Mutating a nanobody against an anti-sigma factor antagonist

The binder covers a largely helical surface on an anti-sigma factor antagonist from Armatimonadota. Hydrophobic side chains lie among polar and positively charged ones, and a loop contributes an arginine.

Target sequence: MENLRIETTLRFLQSVPVLDVVGEIDIYTTPQFKEAVNSAIEEGGPAIIINMANVSYMDSSGFGTLLSATKRLRPMNGALYLVACNEAITRMLQITRLNTIFGVYETEDEAVTAAKEQQASSQAIATPS

The starting binder is a nanobody (VHH) of 117 residues: QLQLVESGGGLVQAGGSLRLSCTASGSANSMGWFRQGPGKEREFVASIYVIDGETYYVDSVKGRFTISRDNAKNTLYLQMNSLKSEDTAVYYCAALSIEDYELNYHWGKGTRVTVSS

Computed backbone of the complex, before any changes:
Amino acid sequence: MENLRIETTLRFLQSVPVLDVVGEIDIYTTPQFKEAVNSAIEEGGPAIIINMANVSYMDSSGFGTLLSATKRLRPMNGALYLVACNEAITRMLQITRLNTIFGVYETEDEAVTAAKEQQASSQAIATPS
Amino acid sequence: QLQLVESGGGLVQAGGSLRLSCTASGSANSMGWFRQGPGKEREFVASIYVIDGETYYVDSVKGRFTISRDNAKNTLYLQMNSLKSEDTAVYYCAALSIEDYELNYHWGKGTRVTVSS
């Protein structure tokens, strides 16, 4: 019987990869979290959604992982979206201004809409009428 | 290495005031105060974003506490007025720096505040 402190599941919503995360994100679970995020980028980028509804805790290693992923997505004109963060995580995003780097939303539908609008804006600039 | 040194903690009667200081050895993107009361988890109190001076407060201290920063002295302050017994805690200075998508969190050792009835 294996003892897991973090579980991740990759799925797709309207062609946008959604990574469901369950548990705690800290220095002990960050290697597994990082691998899951990297796989989501490789399988579906350039926009990815992390569903945080069942994440009870995230420390600086977790935020650092999300920043590294964002750095990877920028050359792809992509972005990282967080949904359903608890109050403690939301407050840390606000006081660090990381909420200006990640897309932060309450629901997956909001995040998918934001991702589609960003993608459409990029294509509209490049498409003559 | 960013170092944070708090001072100004002590014993104060309810309704009183106290001013905490935190001197930083370098710059950061955001600085703030957290506190840990007896038997409680560490909680956010207040923060200031260094470049534009924007401040944030937990609801329980709004109107009573004021965070500020002296750029010339690289010193963060927390003015605590109308103190209540529930404000009793060890107060920690914290700083965040972000360089090239890397986070660095820094914490002071804390200063104790005791509010007596």

All structures and binding outcomes here are computed predictions, with no affinity measurements behind them. Residues are numbered sequentially along each chain, not by an antibody scheme. Each step mutates the best design so far, called the reference, and is compared with it.

Step 1. L96Q and L103I replace binder Leu96, which rests on target Thr96, and binder Leu103, which lies against target Phe63, Leu67 and Leu98. The variant is predicted to bind worse and is set aside. Its position on the target is uncertain, so new contacts cannot be assigned. Added polarity at 96 or altered branching at 103 may disturb the packing.

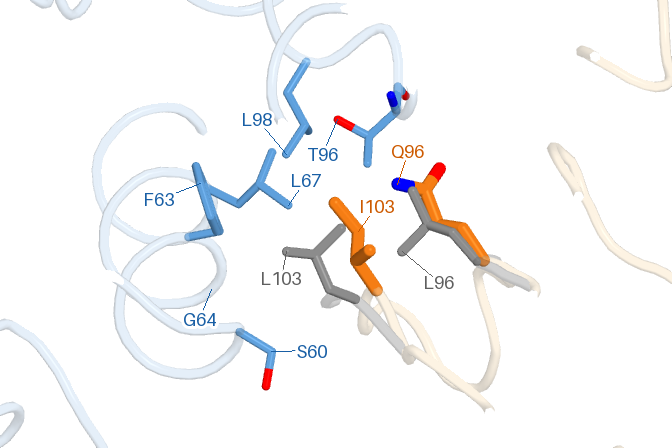
L103I and L96Q are overlaid on the reference pose, with old side chains gray, new ones orange, and target residues, including Phe63, Leu67, Thr96 and Leu98, blue. In every panel, a dashed line is a polar contact in that particular model; the description keeps to bonds found in a majority of the models.

Step 2. D52W and L96T change binder Asp52, which forms a salt bridge with target Arg97, and binder Leu96, beside target Thr96. With both installed, the nanobody is expected to prove an inferior binder, and the reference stands. No reliable pose emerges. Tryptophan cannot supply the lost negative charge, although the smaller, polar threonine may also contribute.

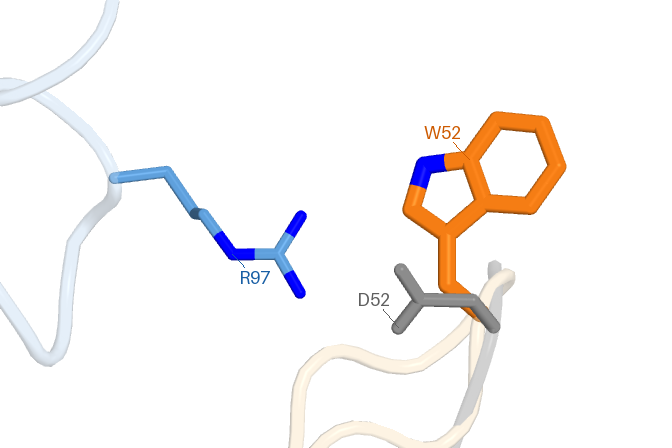
D52W is overlaid on the reference pose near target Arg97.

Step 3. D100E lengthens binder Asp100, the salt-bridge partner of target Lys71, while L103Y replaces the leucine against target Phe63, Leu67 and Leu98. These mutations are predicted to compromise binding, and neither is kept. The new contacts are unresolved. Tyrosine may be too bulky here, but its effect cannot be separated from that of glutamate.

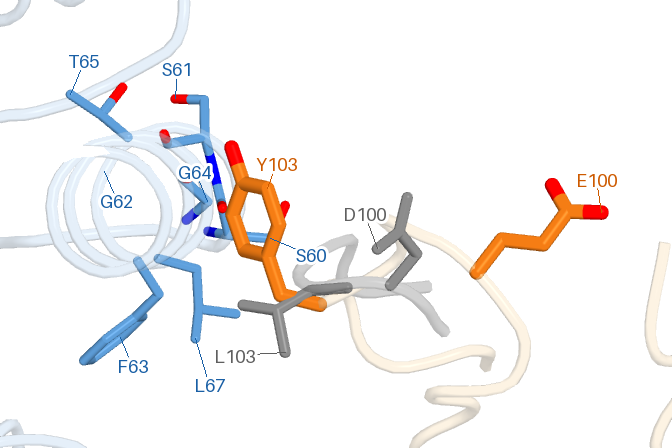
L103Y and D100E are overlaid on the reference pose, with target residues including Ser60, Phe63 and Leu67.

Step 4. Y49R and L96I alter binder Tyr49 and Leu96, which lean on target Arg97 and Thr96, respectively. The pair is a computed loss for binding and is dropped. The variant cannot be placed with confidence. An arginine facing target Arg97 might be repelled, and isoleucine might fit differently from leucine.

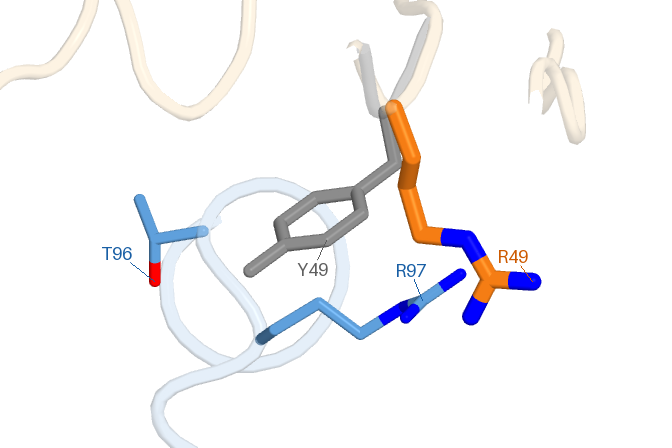
Y49R is overlaid on the reference pose near target Thr96 and Arg97.

Step 5. Y49W alone enlarges the binder ring that lies against target Arg97. If the binder acquires it, the complex is expected to be less stable, so tyrosine stays. There is no dependable pose to inspect, but the result suggests that an aromatic ring alone is not enough and that its shape or polar groups matter.

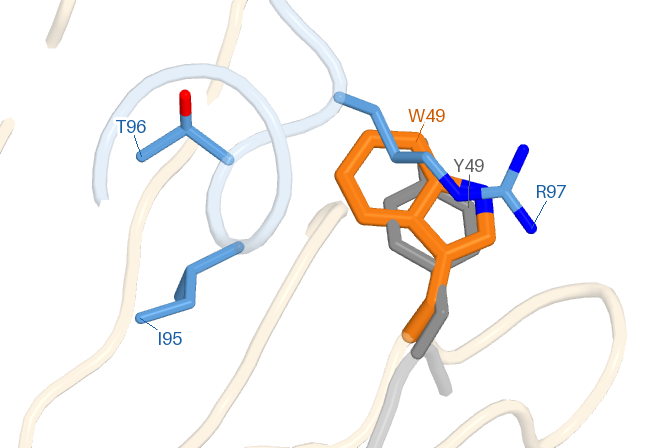
Y49W is shown with target Ile95, Thr96 and Arg97.

Step 6. L103K and Y105R replace binder Leu103, on the hydrophobic patch around target Phe63, and binder Tyr105, against target Ser60. Predicted association is disfavored relative to the reference, which is retained. No clear binding geometry results. Two added positive charges plausibly suit this partly hydrophobic, partly basic surface poorly.

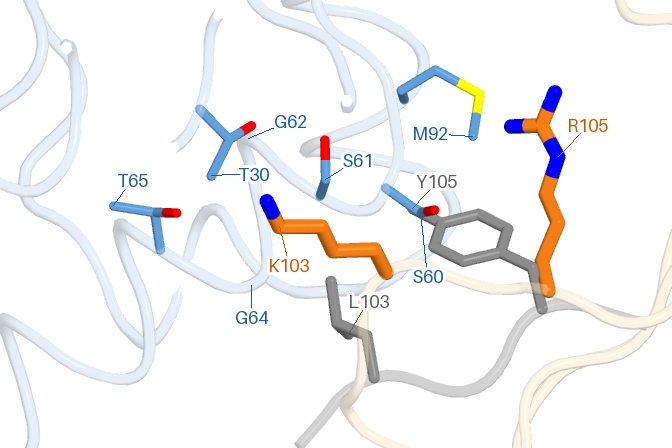
L103K and Y105R are overlaid on the reference pose, with target residues including Ser60, Gly64 and Met92.

Step 7. S47D and Y105H change binder Ser47, which grazes target Ile95, and binder Tyr105, which rests on target Ser60. This variant is predicted to bind worse and is not carried forward. Its contacts are uncertain. A carboxylate beside a hydrophobic isoleucine could be costly, though the histidine cannot be ruled out.

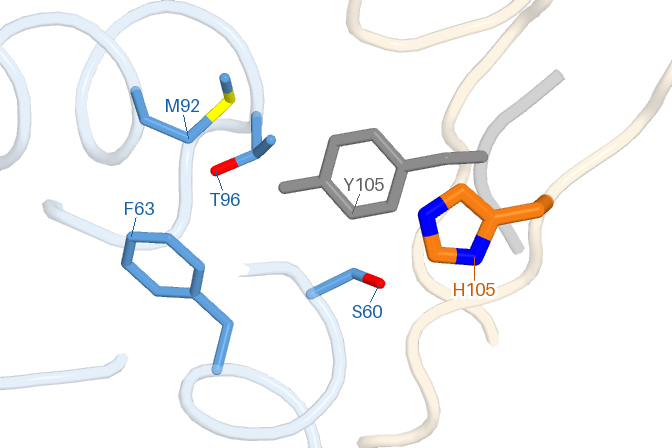
Y105H is shown with target Ser60, Phe63, Met92 and Thr96.

Step 8. D100E, now by itself, adds a methylene group to the binder acid paired with target Lys71. With it installed, the nanobody is modelled as an inferior binder, and Asp100 remains. The bound arrangement is unresolved. Since the charge is unchanged, the extra length or flexibility is the likely cause.

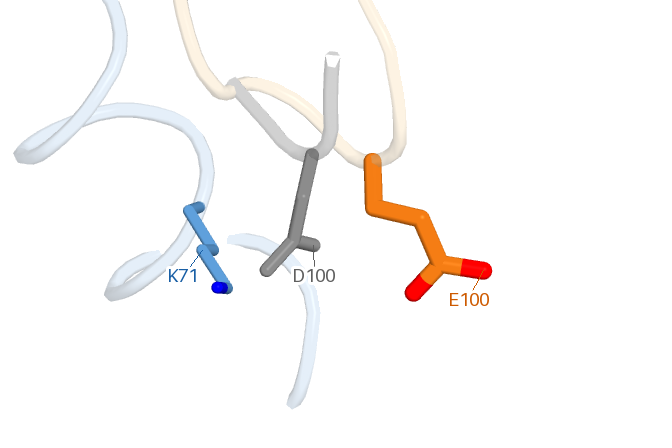
D100E is shown with target Lys71.

Step 9. Y49F removes the hydroxyl from binder Tyr49, the ring against target Arg97. If this mutation were made, binding would be expected to suffer, so the reference holds. No trustworthy pose is available. Phenylalanine, tryptophan and arginine all lack the hydroxyl, which suggests a role for it, although the reference contacts do not reveal one.

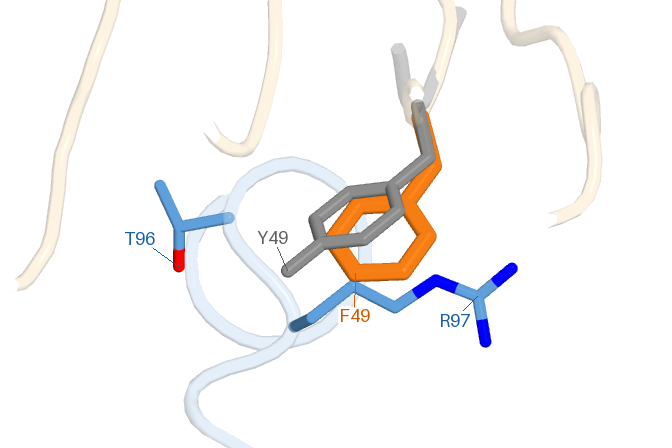
Y49F is shown with target Thr96 and Arg97.

Step 10. Y101E and Y105Q replace two binder tyrosines. Tyr101 lies across target Leu67, Thr70, Lys71 and Arg74 and hydrogen-bonds to that arginine, while Tyr105 meets target Ser60. The pair is a predicted gain for binding and enters the reference. Binder Glu101 packs against target Lys71 and takes over the salt bridge from binder Asp100, while Gln105 only brushes target Ser60 and Met92. Binder Tyr56, Leu96 and Leu103 gain contacts with target Gln94, Ile95 and Thr96, respectively, and Leu103 leaves target Leu67. The benefit may come from this wider resettling, and neither mutation can be credited alone.

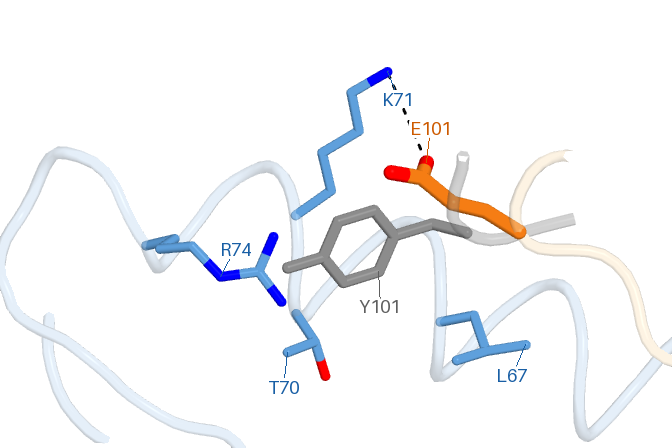
Y101E is shown with target Leu67, Thr70, Lys71 and Arg74.

Step 11. Y49Q removes the binder ring on target Arg97, and E101D shortens the acid paired with target Lys71. With these mutations, the complex is computed to be far less stable, and both are discarded. The new side chains cannot be reliably located. Losing Tyr49 fits the earlier results at that position, and aspartate may also reach the lysine less easily.

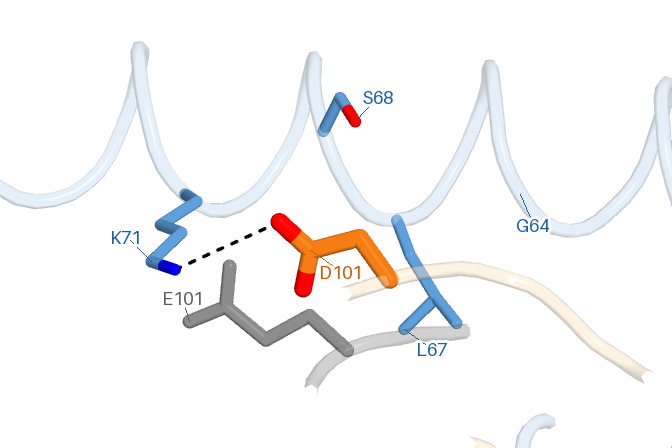
E101D is shown with target Gly64, Leu67, Ser68 and Lys71.

Step 12. D52L and I98F replace binder Asp52, paired with target Arg97, and binder Ile98, which touches target Leu98. Modelled association is strongly disfavored relative to the reference, which stays. No convincing pose is found. As in step 2, a salt-bridging acid is removed, and phenylalanine may additionally crowd the target leucine.

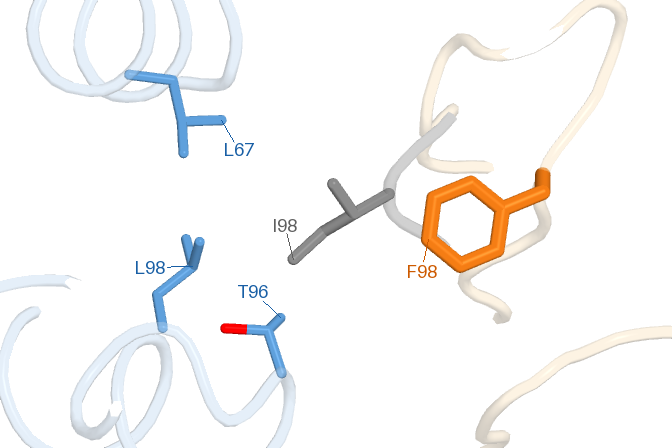
I98F is overlaid on the reference pose near target Leu67, Thr96 and Leu98.

Step 13. I51S and E101W change binder Ile51, which has no consistent target contact, and binder Glu101, the partner of target Lys71. The variant is predicted to bind far better and becomes the reference. Trp101 spreads over target Leu67, Thr70, Lys71 and Arg74, while Ser51 makes no lasting contact. Binder Tyr56 gains packing against target Ile95, and binder Leu103 loses target Thr96. Covering the leucine and the aliphatic stems of the basic residues probably outweighs the lost salt bridge, although an indirect effect of Ser51 remains possible.

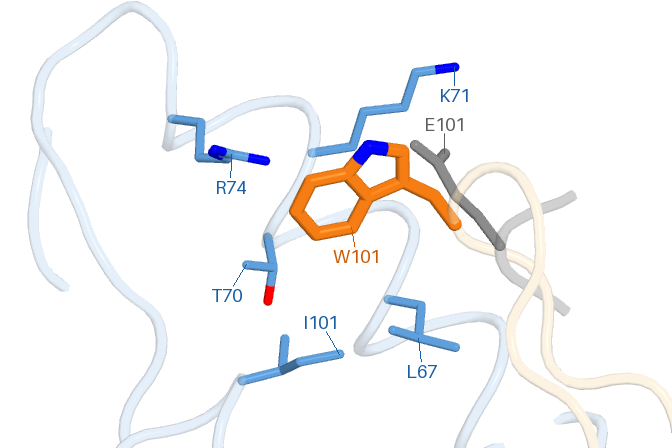
E101W is shown with target Leu67, Thr70, Lys71, Arg74 and Ile101.

Step 14. S30V replaces binder Ser30, which hydrogen-bonds to the backbone of target Ile95. With valine installed, the nanobody is expected to prove a superior binder, and the mutation is kept. Val30 only skims target Ile95 and Thr96. Binder Gln105 gains a hydrogen bond to target Ser60, while binder Leu96 loses its contact with target Ile95. Valine's own contacts do not explain the gain, which may reflect a small shift across the interface.

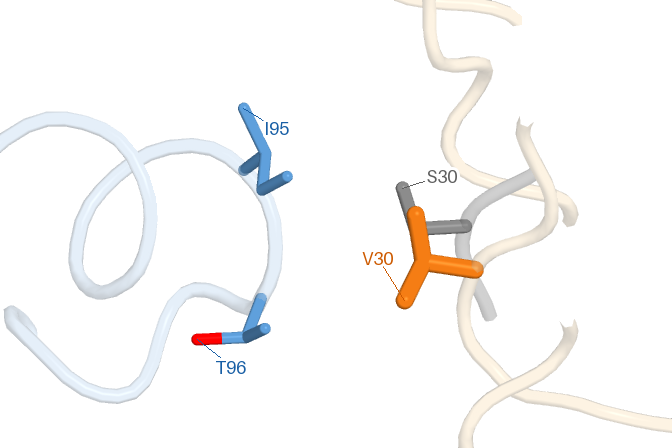
S30V is shown with target Ile95 and Thr96.

Step 15. Y49Q and W101E replace the binder rings that cover target Arg97 and the patch of target Leu67, Thr70, Lys71 and Arg74. Making both is predicted to compromise binding severely, so neither is adopted. The variant has no well-defined pose. The result plausibly reflects lost aromatic packing at either site or both, in keeping with steps 11 and 13.

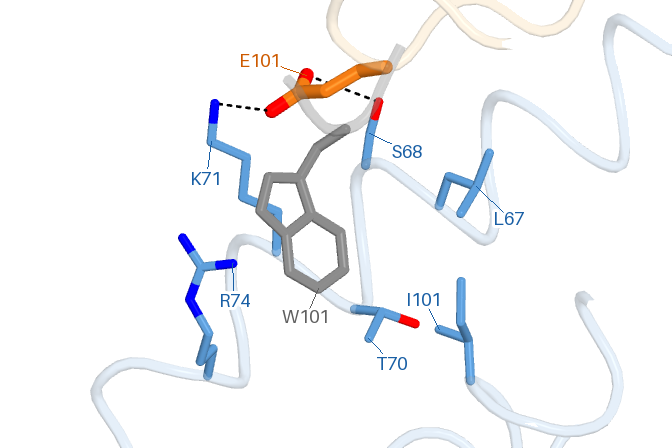
W101E is shown with target residues including Leu67, Thr70, Lys71 and Arg74.

The best design overall is that of step 14, which differs from the start by S30V, I51S, Y101W and Y105Q. It is predicted to bind far better than the starting nanobody, and its interface is modelled with moderate confidence.

Final sequence: QLQLVESGGGLVQAGGSLRLSCTASGSANVMGWFRQGPGKEREFVASIYVSDGETYYVDSVKGRFTISRDNAKNTLYLQMNSLKSEDTAVYYCAALSIEDWELNQHWGKGTRVTVSS

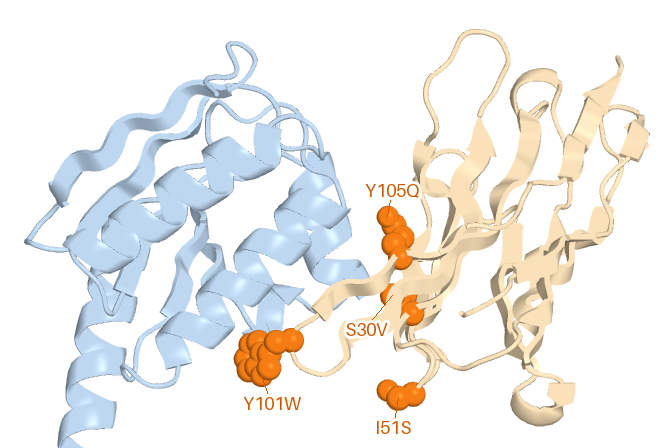
The final complex is shown with the target pale blue, the binder pale orange, and the side chains that differ from the start as orange spheres.

The predictions favor a binder that meets target Arg97 with tyrosine at 49 and acids at 52 and 54, and that lays a broad tryptophan ring at 101 across target Leu67, Thr70, Lys71 and Arg74. Packing carries much of the remaining interface. Binder Phe34, Phe44, Ser47 and Tyr56 together cover target Arg91, Met92, Gln94 and Ile95, while the aliphatic binder residues Leu96, Ile98 and Leu103 meet target Thr96, Leu98 and Phe63, respectively. Valine is preferred to serine at binder position 30, and glutamine at 105 offers a hydrogen bond to target Ser60.

The predictions argue against replacing binder Tyr49, even with another aromatic residue, and against lengthening Asp100, at least in the starting design. With less certainty, because these mutations come in pairs, they also discourage removing the acid at binder position 52, adding charge at 47, 103 or 105, and reshaping the aliphatic side chains at 96, 98 and 103.